The target is a barstar (barnase inhibitor) domain-containing protein from Dechloromonas.

Target sequence: MTQPLTLRAEHNGVYYLSAERRPAFEAQAQAGQQSIQTIDLARHSTISGALKKIGSTLHFPAWYGANLDALFDCLTDAEWLTENGRIISIFGTQRLCAAQPEAFATLLEVLQSAAETLRTDSILFWVLLDTPNPALNTLPEA

Starting binder sequence: SAMRAMRRAARRRSPEERRLYVHILLKEFLRKYGRELLKDPEAFDRIKEIFLALPDPVLDRIDDEVDQ

Co-folded model of the target and the binder:
Amino acid sequence: MTQPLTLRAEHNGVYYLSAERRPAFEAQAQAGQQSIQTIDLARHSTISGALKKIGSTLHFPAWYGANLDALFDCLTDAEWLTENGRIISIFGTQRLCAAQPEAFATLLEVLQSAAETLRTDSILFWVLLDTPNPALNTLPEA
Amino acid sequence: SAMRAMRRAARRRSPEERRLYVHILLKEFLRKYGRELLKDPEAFDRIKEIFLALPDPVLDRIDDEVDQ
């Protein structure tokens, strides 16, 4: 029985995942004993609101100031991290992307930087987004 | 990587984006070369001010070293 190669720390990154493919991906992650944490940004059109929603959903510590520096620090913080790593699905990002495209691009850069940082430590960290973007990694076909 | 190149270029768009770039670069640098300093917020802030004052070509060399 072949393990899915796409759920490894060496492939940490920010990926596009369509709503159509999400159930199959979640089933694959559950089979590999990886939980997916889901963040709903559908009601958020500003980076400030999105950062607050991310922090509350992921239970960031009280020192999280809901800014991009703090996002990176929390995502890479040893006390927040688990030894099994994380898969984070962020959906409903179309409104934020349309309203604040430069802030959205910076958010992607921070998420990718966290993924690269954690790859060096062999800590699983994948982010899945439901808005297509040329900068996003491509998932292997199922 | 394309995202790393975009992040490096972003430091010229505003003082806030330069601070973010330097913050992340310093975290990456210390994780590789001085991990114990990540536990010392005052030391981190002092080194961050030094990094913020560095010329872009010097930051580029540091960024390349971290990316290895």

Every structure and binding outcome here comes from computation, not measurement.

## Design 1: H23Q and K48L

Is the H23Q/K48L variant an improvement over its parent, the starting binder?

Result: No, it is predicted to be a large step backward. In the parent, His23 on helix 2 rests against the target's Asp69 and Asp73 and hydrogen-bonds to Asp73, while Lys48 on helix 4 forms a salt bridge with Asp69. The variant cannot be placed reliably. Disturbing two partners of this acidic patch is a plausible cause, though their shares cannot be separated.

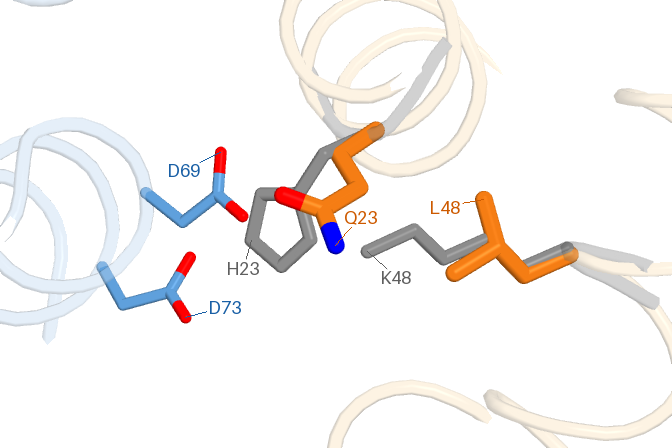
H23Q and K48L laid onto the parent's pose near the target's Asp69 and Asp73, with old side chains gray, new ones orange and target residues blue. These views use one predicted model apiece and draw its polar contacts as dashes; the text counts only contacts that most of the models share.

## Design 2: K27V

How would you describe the impact of K27V on binding?

Result: Negative, by prediction. Lys27, on binder helix 2, lies against the target's Phe72 and pairs with its Asp73. Valine still touches the ring but cannot form the salt bridge, which probably explains the decline.

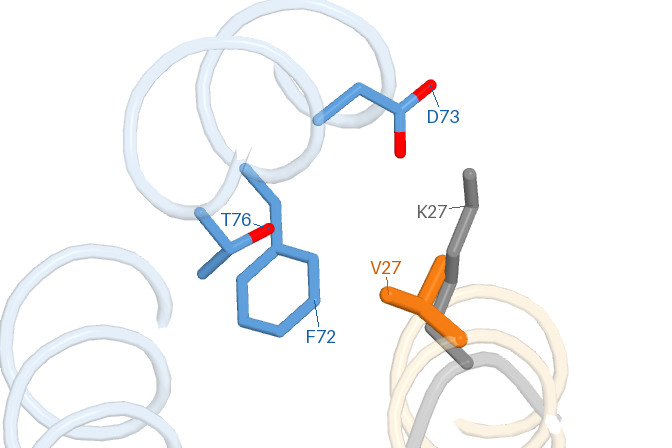
K27V with the target's Phe72, Asp73 and Thr76.

## Design 3: M3Y and I24F

Does the M3Y/I24F variant bind the target more tightly than the parent does?

Result: No, far less tightly in the model. The parent's Met3, on helix 1, touches the target's Glu109, Gln112 and Ala135, and its Ile24, on helix 2, meets Phe72 and Ser113. With both replaced, no dependable binding arrangement emerges. Either rigid ring could be crowding the interface.

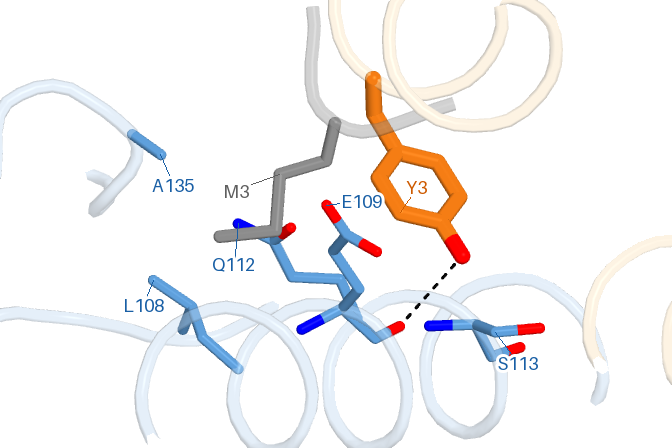
M3Y with the target's Glu109, Gln112, Ser113 and Ala135.

## Design 4: H23N

Should H23N be considered a gain-of-binding variant?

Result: No, it is predicted to lose a great deal of binding. This mutation alone leaves the binder's placement uncertain. Asparagine can hydrogen-bond, but it probably lacks the reach and shape that let histidine sit against the target's Asp69 and Asp73.

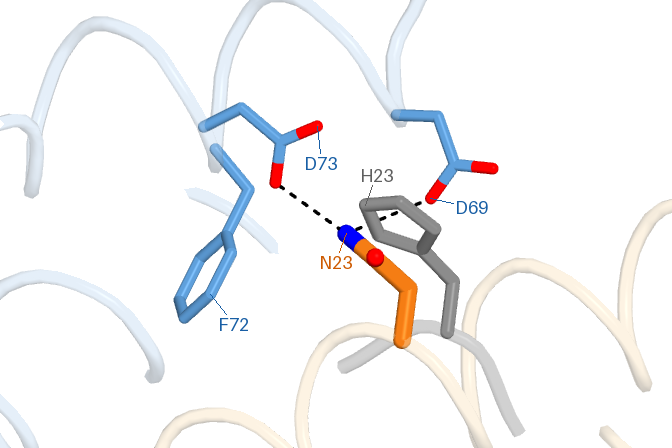
H23N with the target's Asp69, Phe72 and Asp73.

## Design 5: R19Q

Does R19Q confer improved recognition of the target?

Result: No; predicted recognition is essentially unaffected. Although binder position 19 lies on helix 2, neither arginine nor glutamine makes lasting contact with the target, so there is apparently little to lose. The parent stays.

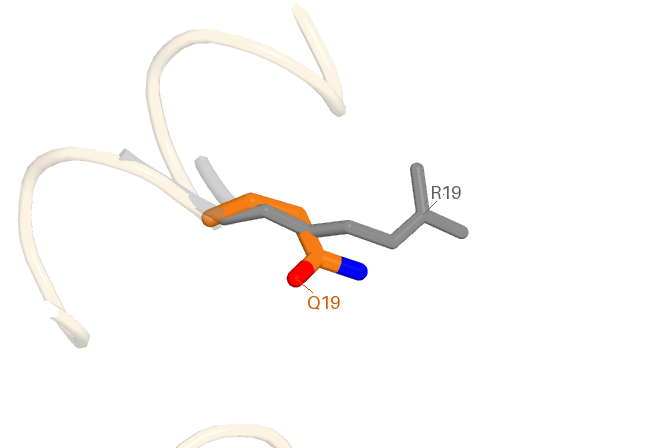
R19Q, with no target residue close enough to draw.

## Design 6: K27F and E28K

What is the verdict on K27F with E28K: tighter, looser or the same?

Result: Much looser, by prediction. The binder's Phe27 touches the target's Phe72, Thr76 and Thr117 but gives up the Asp73 salt bridge. Next door, Lys28 turns a like-charge encounter with the target's Glu116 into a salt bridge and touches Ser113. Meanwhile the binder's Ser1 and Arg4 let go of Glu116, and Arg7 of Ser113. The attractive new contacts apparently fail to repay these losses.

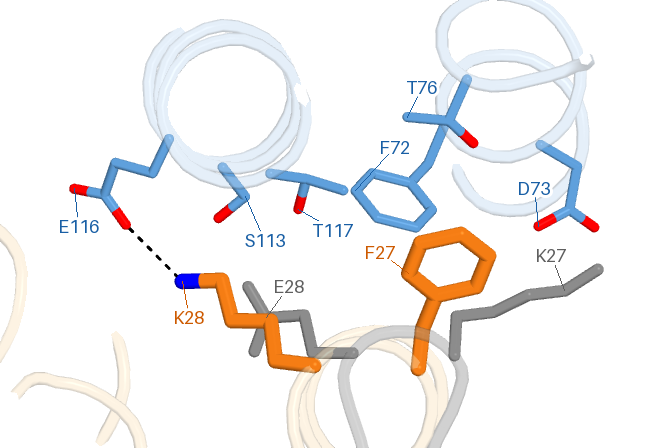
K27F and E28K with the target's Phe72, Asp73, Thr76, Ser113, Glu116 and Thr117.

## Design 7: R31E

Is the R31E variant an improvement over the parent?

Result: No, the model makes it a major step backward. Arg31, late in binder helix 2, hydrogen-bonds to the backbone of the target's Thr76, leans on Thr117 and pairs with Asp121. Glutamate keeps none of this, and the binder shifts. An acid is probably a poor match for both a backbone carbonyl and an aspartate.

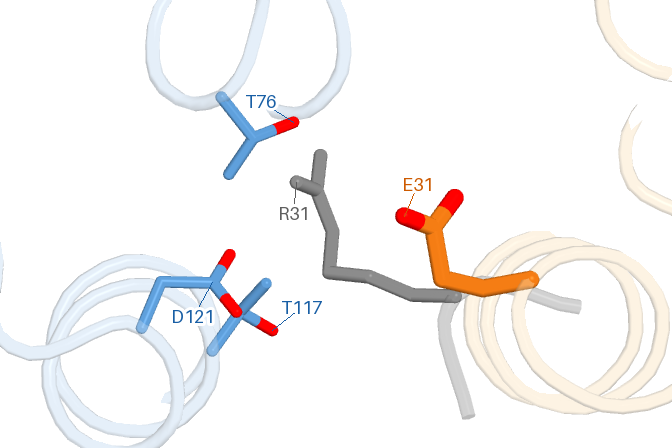
R31E with the target's Thr76, Thr117 and Asp121.

## Design 8: K27E

How would you describe the impact of K27E on binding?

Result: Strongly negative, by prediction. No trustworthy pose is found. Valine merely removed the binder's positive charge beside the target's Asp73; glutamate reverses it, and repulsion would explain the heavier penalty.

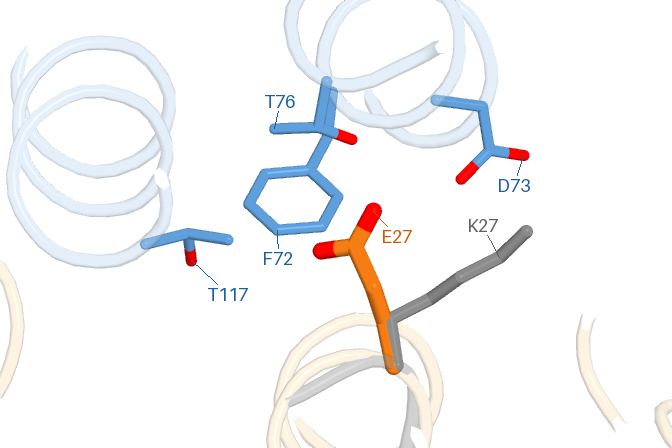
K27E laid onto the parent's pose, with the target's Phe72, Asp73, Thr76 and Thr117.

## Design 9: E17Y and I24W

Does the E17Y/I24W variant bind more tightly than the parent does?

Result: No, it is expected to bind far less tightly. The parent's Glu17, early in helix 2, only grazes the target's Thr106, whereas Ile24 sits against Phe72 and Ser113. The variant has no convincing placement. Tryptophan may be too large for that space, but tyrosine could also contribute.

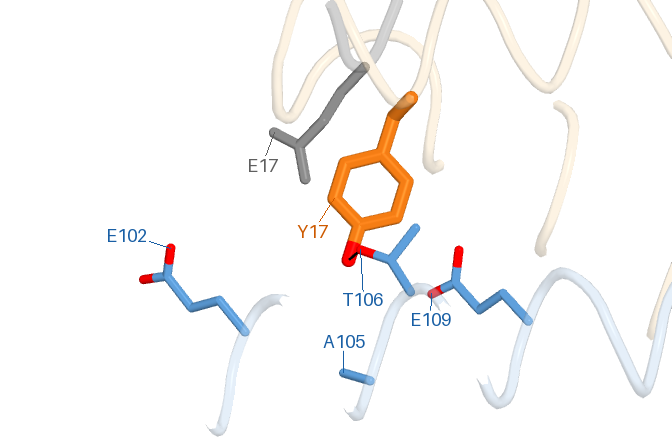
E17Y with the target's Glu102, Ala105, Thr106 and Glu109.

## Design 10: R4H and E17A

Should R4H with E17A be considered a gain-of-binding variant?

Result: Yes, it gains predicted binding and becomes the new parent. Neither His4, on binder helix 1, nor Ala17 holds onto the target. The salt bridge from Arg4 to the target's Glu116 disappears, and the binder's Met3 moves against Ser113 and Glu116. The binder's Glu28 also leaves its unfavorable spot near Glu116. This resettling may help, as may removing an acid near an acidic surface, but neither mutation can be credited individually.

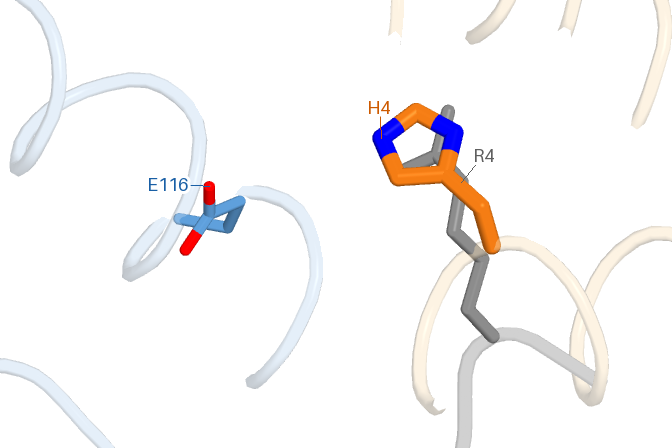
R4H with the target's Glu116.

## Design 11: L20M and E28Q

Does L20M with E28Q confer improved recognition of the target?

Result: No, predicted recognition worsens sharply. Leu20, on binder helix 2, nestles against the target's Leu68, Asp69 and Val110; methionine trades the Asp69 contact for Thr106. Gln28 keeps the hydrogen bond that this parent's Glu28 makes to the target's Thr117. Altered packing at position 20 is a reasonable suspect, though this pair alone cannot establish it.

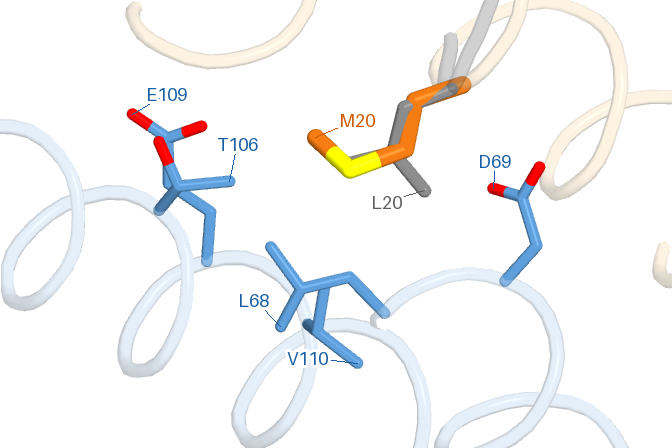
L20M with the target's Leu68, Asp69, Thr106 and Val110.

## Design 12: R35Y

What is the verdict on R35Y: tighter, looser or the same?

Result: About the same in the model, so the parent stays. Arg35, on binder helix 3, forms a salt bridge with the target's Asp121, while tyrosine makes no lasting contact. The bridge seems dispensable, perhaps because the binder's Arg31 already pairs with that aspartate.

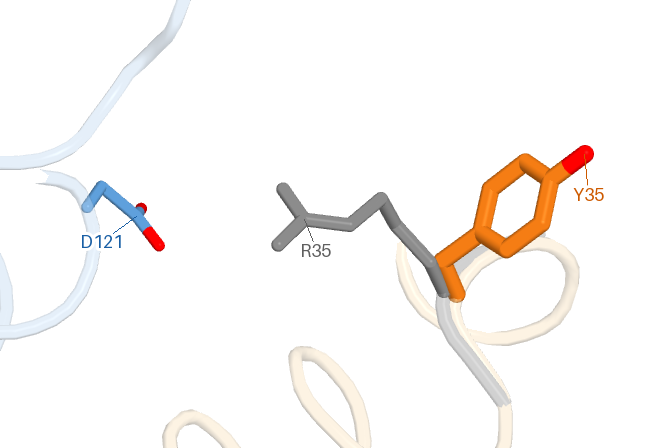
R35Y with the target's Asp121.

## Design 13: R7M and I24K

Is the R7M/I24K variant an improvement over the parent?

Result: No, it is a large predicted setback, with no credible pose. Methionine cannot reproduce the hydrogen bond from Arg7, on binder helix 1, to the target's Ser113. Lysine puts a charge where isoleucine met the target's Phe72. Either could be costly.

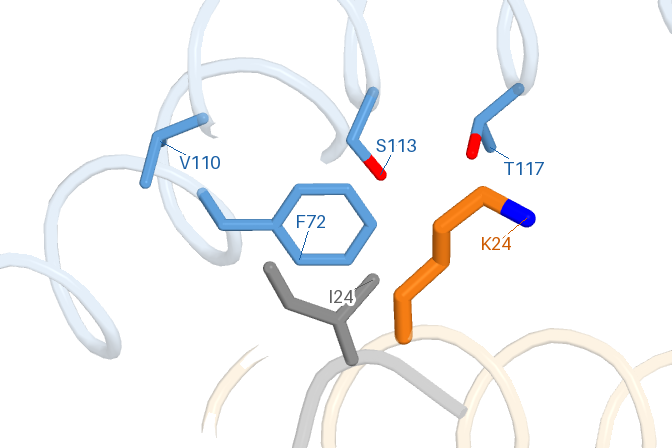
I24K with the target's Phe72, Val110, Ser113 and Thr117.

## Design 14: H23F

How would you describe the impact of H23F on binding?

Result: Strongly negative, according to the prediction. Phenylalanine still touches the target's Asp69 and Asp73 but cannot hydrogen-bond to Asp73, and the binder's Lys48 loses its bridge to Asp69. Taken with the asparagine result, this suggests that the site needs both histidine's ring shape and its polar nitrogens.

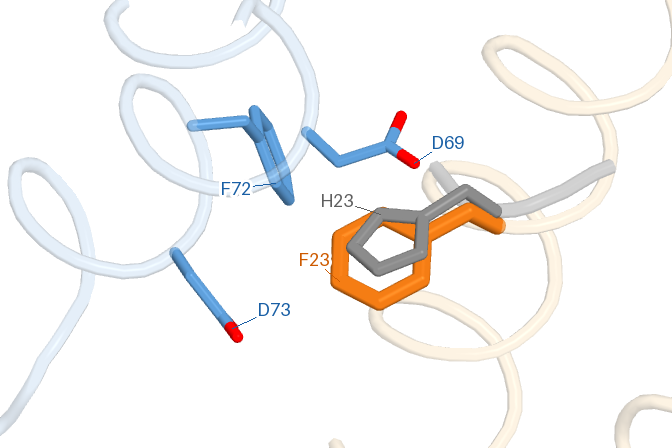
H23F with the target's Asp69, Phe72 and Asp73.

## Design 15: K27N and K48G

Does the K27N/K48G variant bind more tightly than the parent does?

Result: No, less tightly, by prediction. The binder's Asn27 stays against the target's Phe72 without pairing with Asp73, and Gly48 has no side chain to offer Asp69. Two salt bridges go, but since K27V alone was also a setback, the cost of losing Lys48 remains unclear.

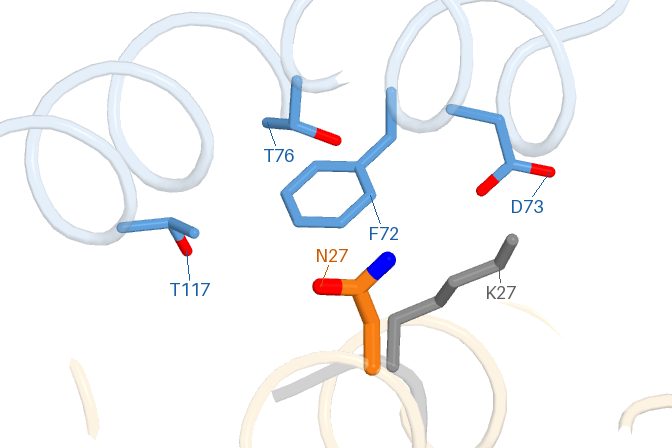
K27N with the target's Phe72, Asp73, Thr76 and Thr117.

## Design 16: R7E and I24Y

Should R7E with I24Y be considered a gain-of-binding variant?

Result: No, it suffers a large predicted loss and cannot be positioned reliably. Glutamate replaces the binder's hydrogen-bond donor to the target's Ser113 with a negative charge near an acidic surface. Tyrosine adds bulk beside the target's Phe72. Both are plausible causes.

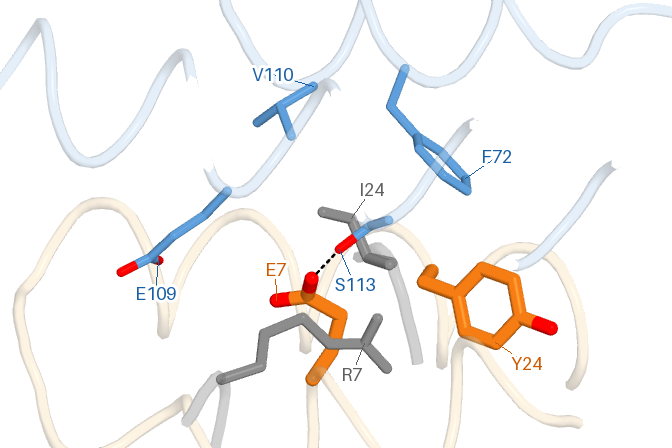
I24Y and R7E with the target's Phe72, Glu109, Val110 and Ser113.

## Design 17: L20M

Does L20M on its own confer improved recognition of the target?

Result: No, modelled recognition is far worse. The binder's Met20 keeps leucine's contacts with the target's Leu68, Asp69 and Val110 and adds Thr106, while the distant Arg35 loses its seemingly dispensable bridge. These contacts do not explain the drop. Branched leucine may simply fit better than flexible methionine, and this mutation could account for Design 11 without help from E28Q.

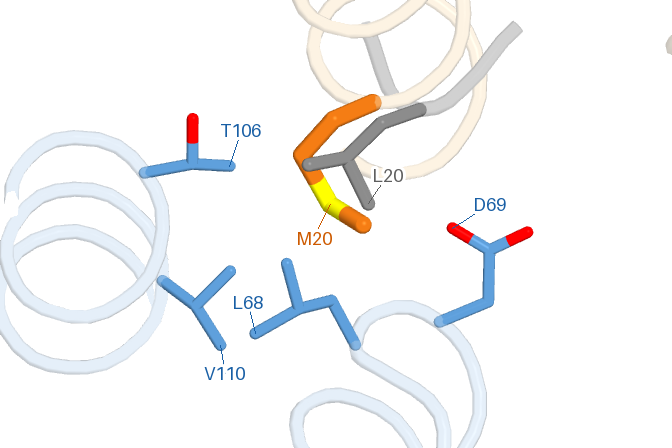
L20M with the target's Leu68, Asp69, Thr106 and Val110.

## Design 18: M3L

What is the verdict on M3L: tighter, looser or the same?

Result: Tighter, by prediction, and this becomes the parent. On binder helix 1, Met3 lay against the target's Ser113 and Glu116; leucine rests on Gln112 instead. The binder's Glu28 loses its hydrogen bond to the target's Thr117. The contacts offer no clear reason for the gain, though leucine may seat the helix more comfortably.

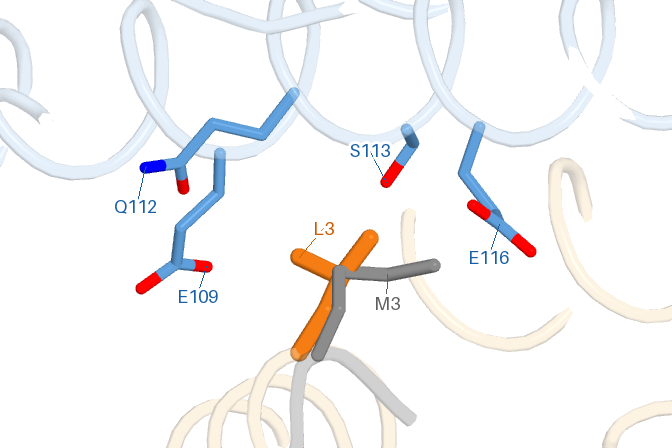
M3L with the target's Glu109, Gln112, Ser113 and Glu116.

## Design 19: A10S and K32L

Is the A10S/K32L variant an improvement over the parent?

Result: No, it is predicted to be a long step backward. Ala10, on binder helix 1, only brushes the target's Glu109, and neither Ser10 nor either residue at position 32, on helix 2, engages the target. Yet the binder's Leu3 and Arg7 lose their contacts with the target's Gln112 and Ser113 as its Ala2 moves in. The effect seems indirect, perhaps a repositioning of helix 1.

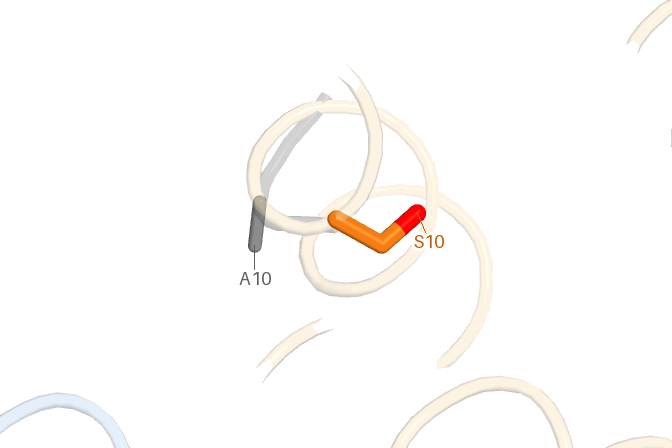
A10S, with the old binder laid onto the new pose and no target residue close enough to draw.

## What this target wants

The best binder is Design 18, which carries M3L, R4H and E17A. It is predicted to bind far better than the starting design, and its interface is modelled with confidence.

Final binder sequence: SALHAMRRAARRRSPEARRLYVHILLKEFLRKYGRELLKDPEAFDRIKEIFLALPDPVLDRIDDEVDQ

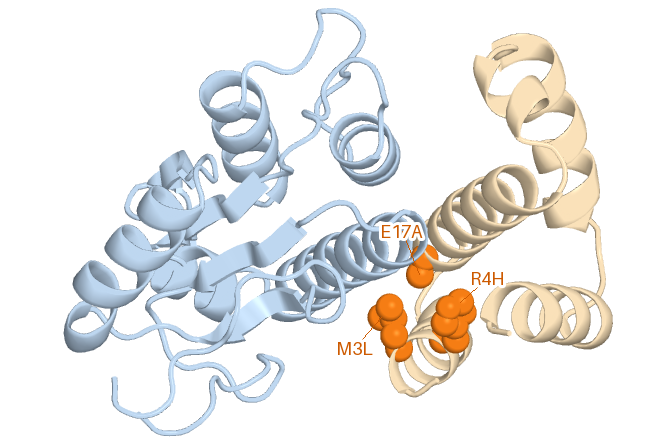
The final complex, with the target pale blue, the binder pale orange and the side chains that differ from the start as orange spheres.

The predictions favor an interface carried by binder helix 2, with compact hydrophobic residues for the target's nonpolar patch and hydrogen-bond donors or positive charges for its aspartates. Leu20 suits the target's Leu68 and Val110, His23 and Lys27 suit Asp73, and Arg31 suits Thr76, Thr117 and Asp121. Ile24 against the target's Phe72 also looks worth keeping, although its replacements all came with a second mutation.

On binder helix 1, the predictions favor leucine at position 3, against the target's Gln112, and the R4H/E17A pair is favored as a unit. Arg7 and Lys48 are sensible to retain for the target's Ser113 and Asp69, though neither was changed alone. Binder positions 19 and 35 tolerate the substitutions tried.

The predictions argue against acids at binder positions 27 and 31, an uncharged residue at 27, methionine at 20, asparagine or phenylalanine at 23 and, less certainly, aromatic bulk or charge at 24. They favor preserving the fit and polar partnerships of helix 2 over simply adding contacts.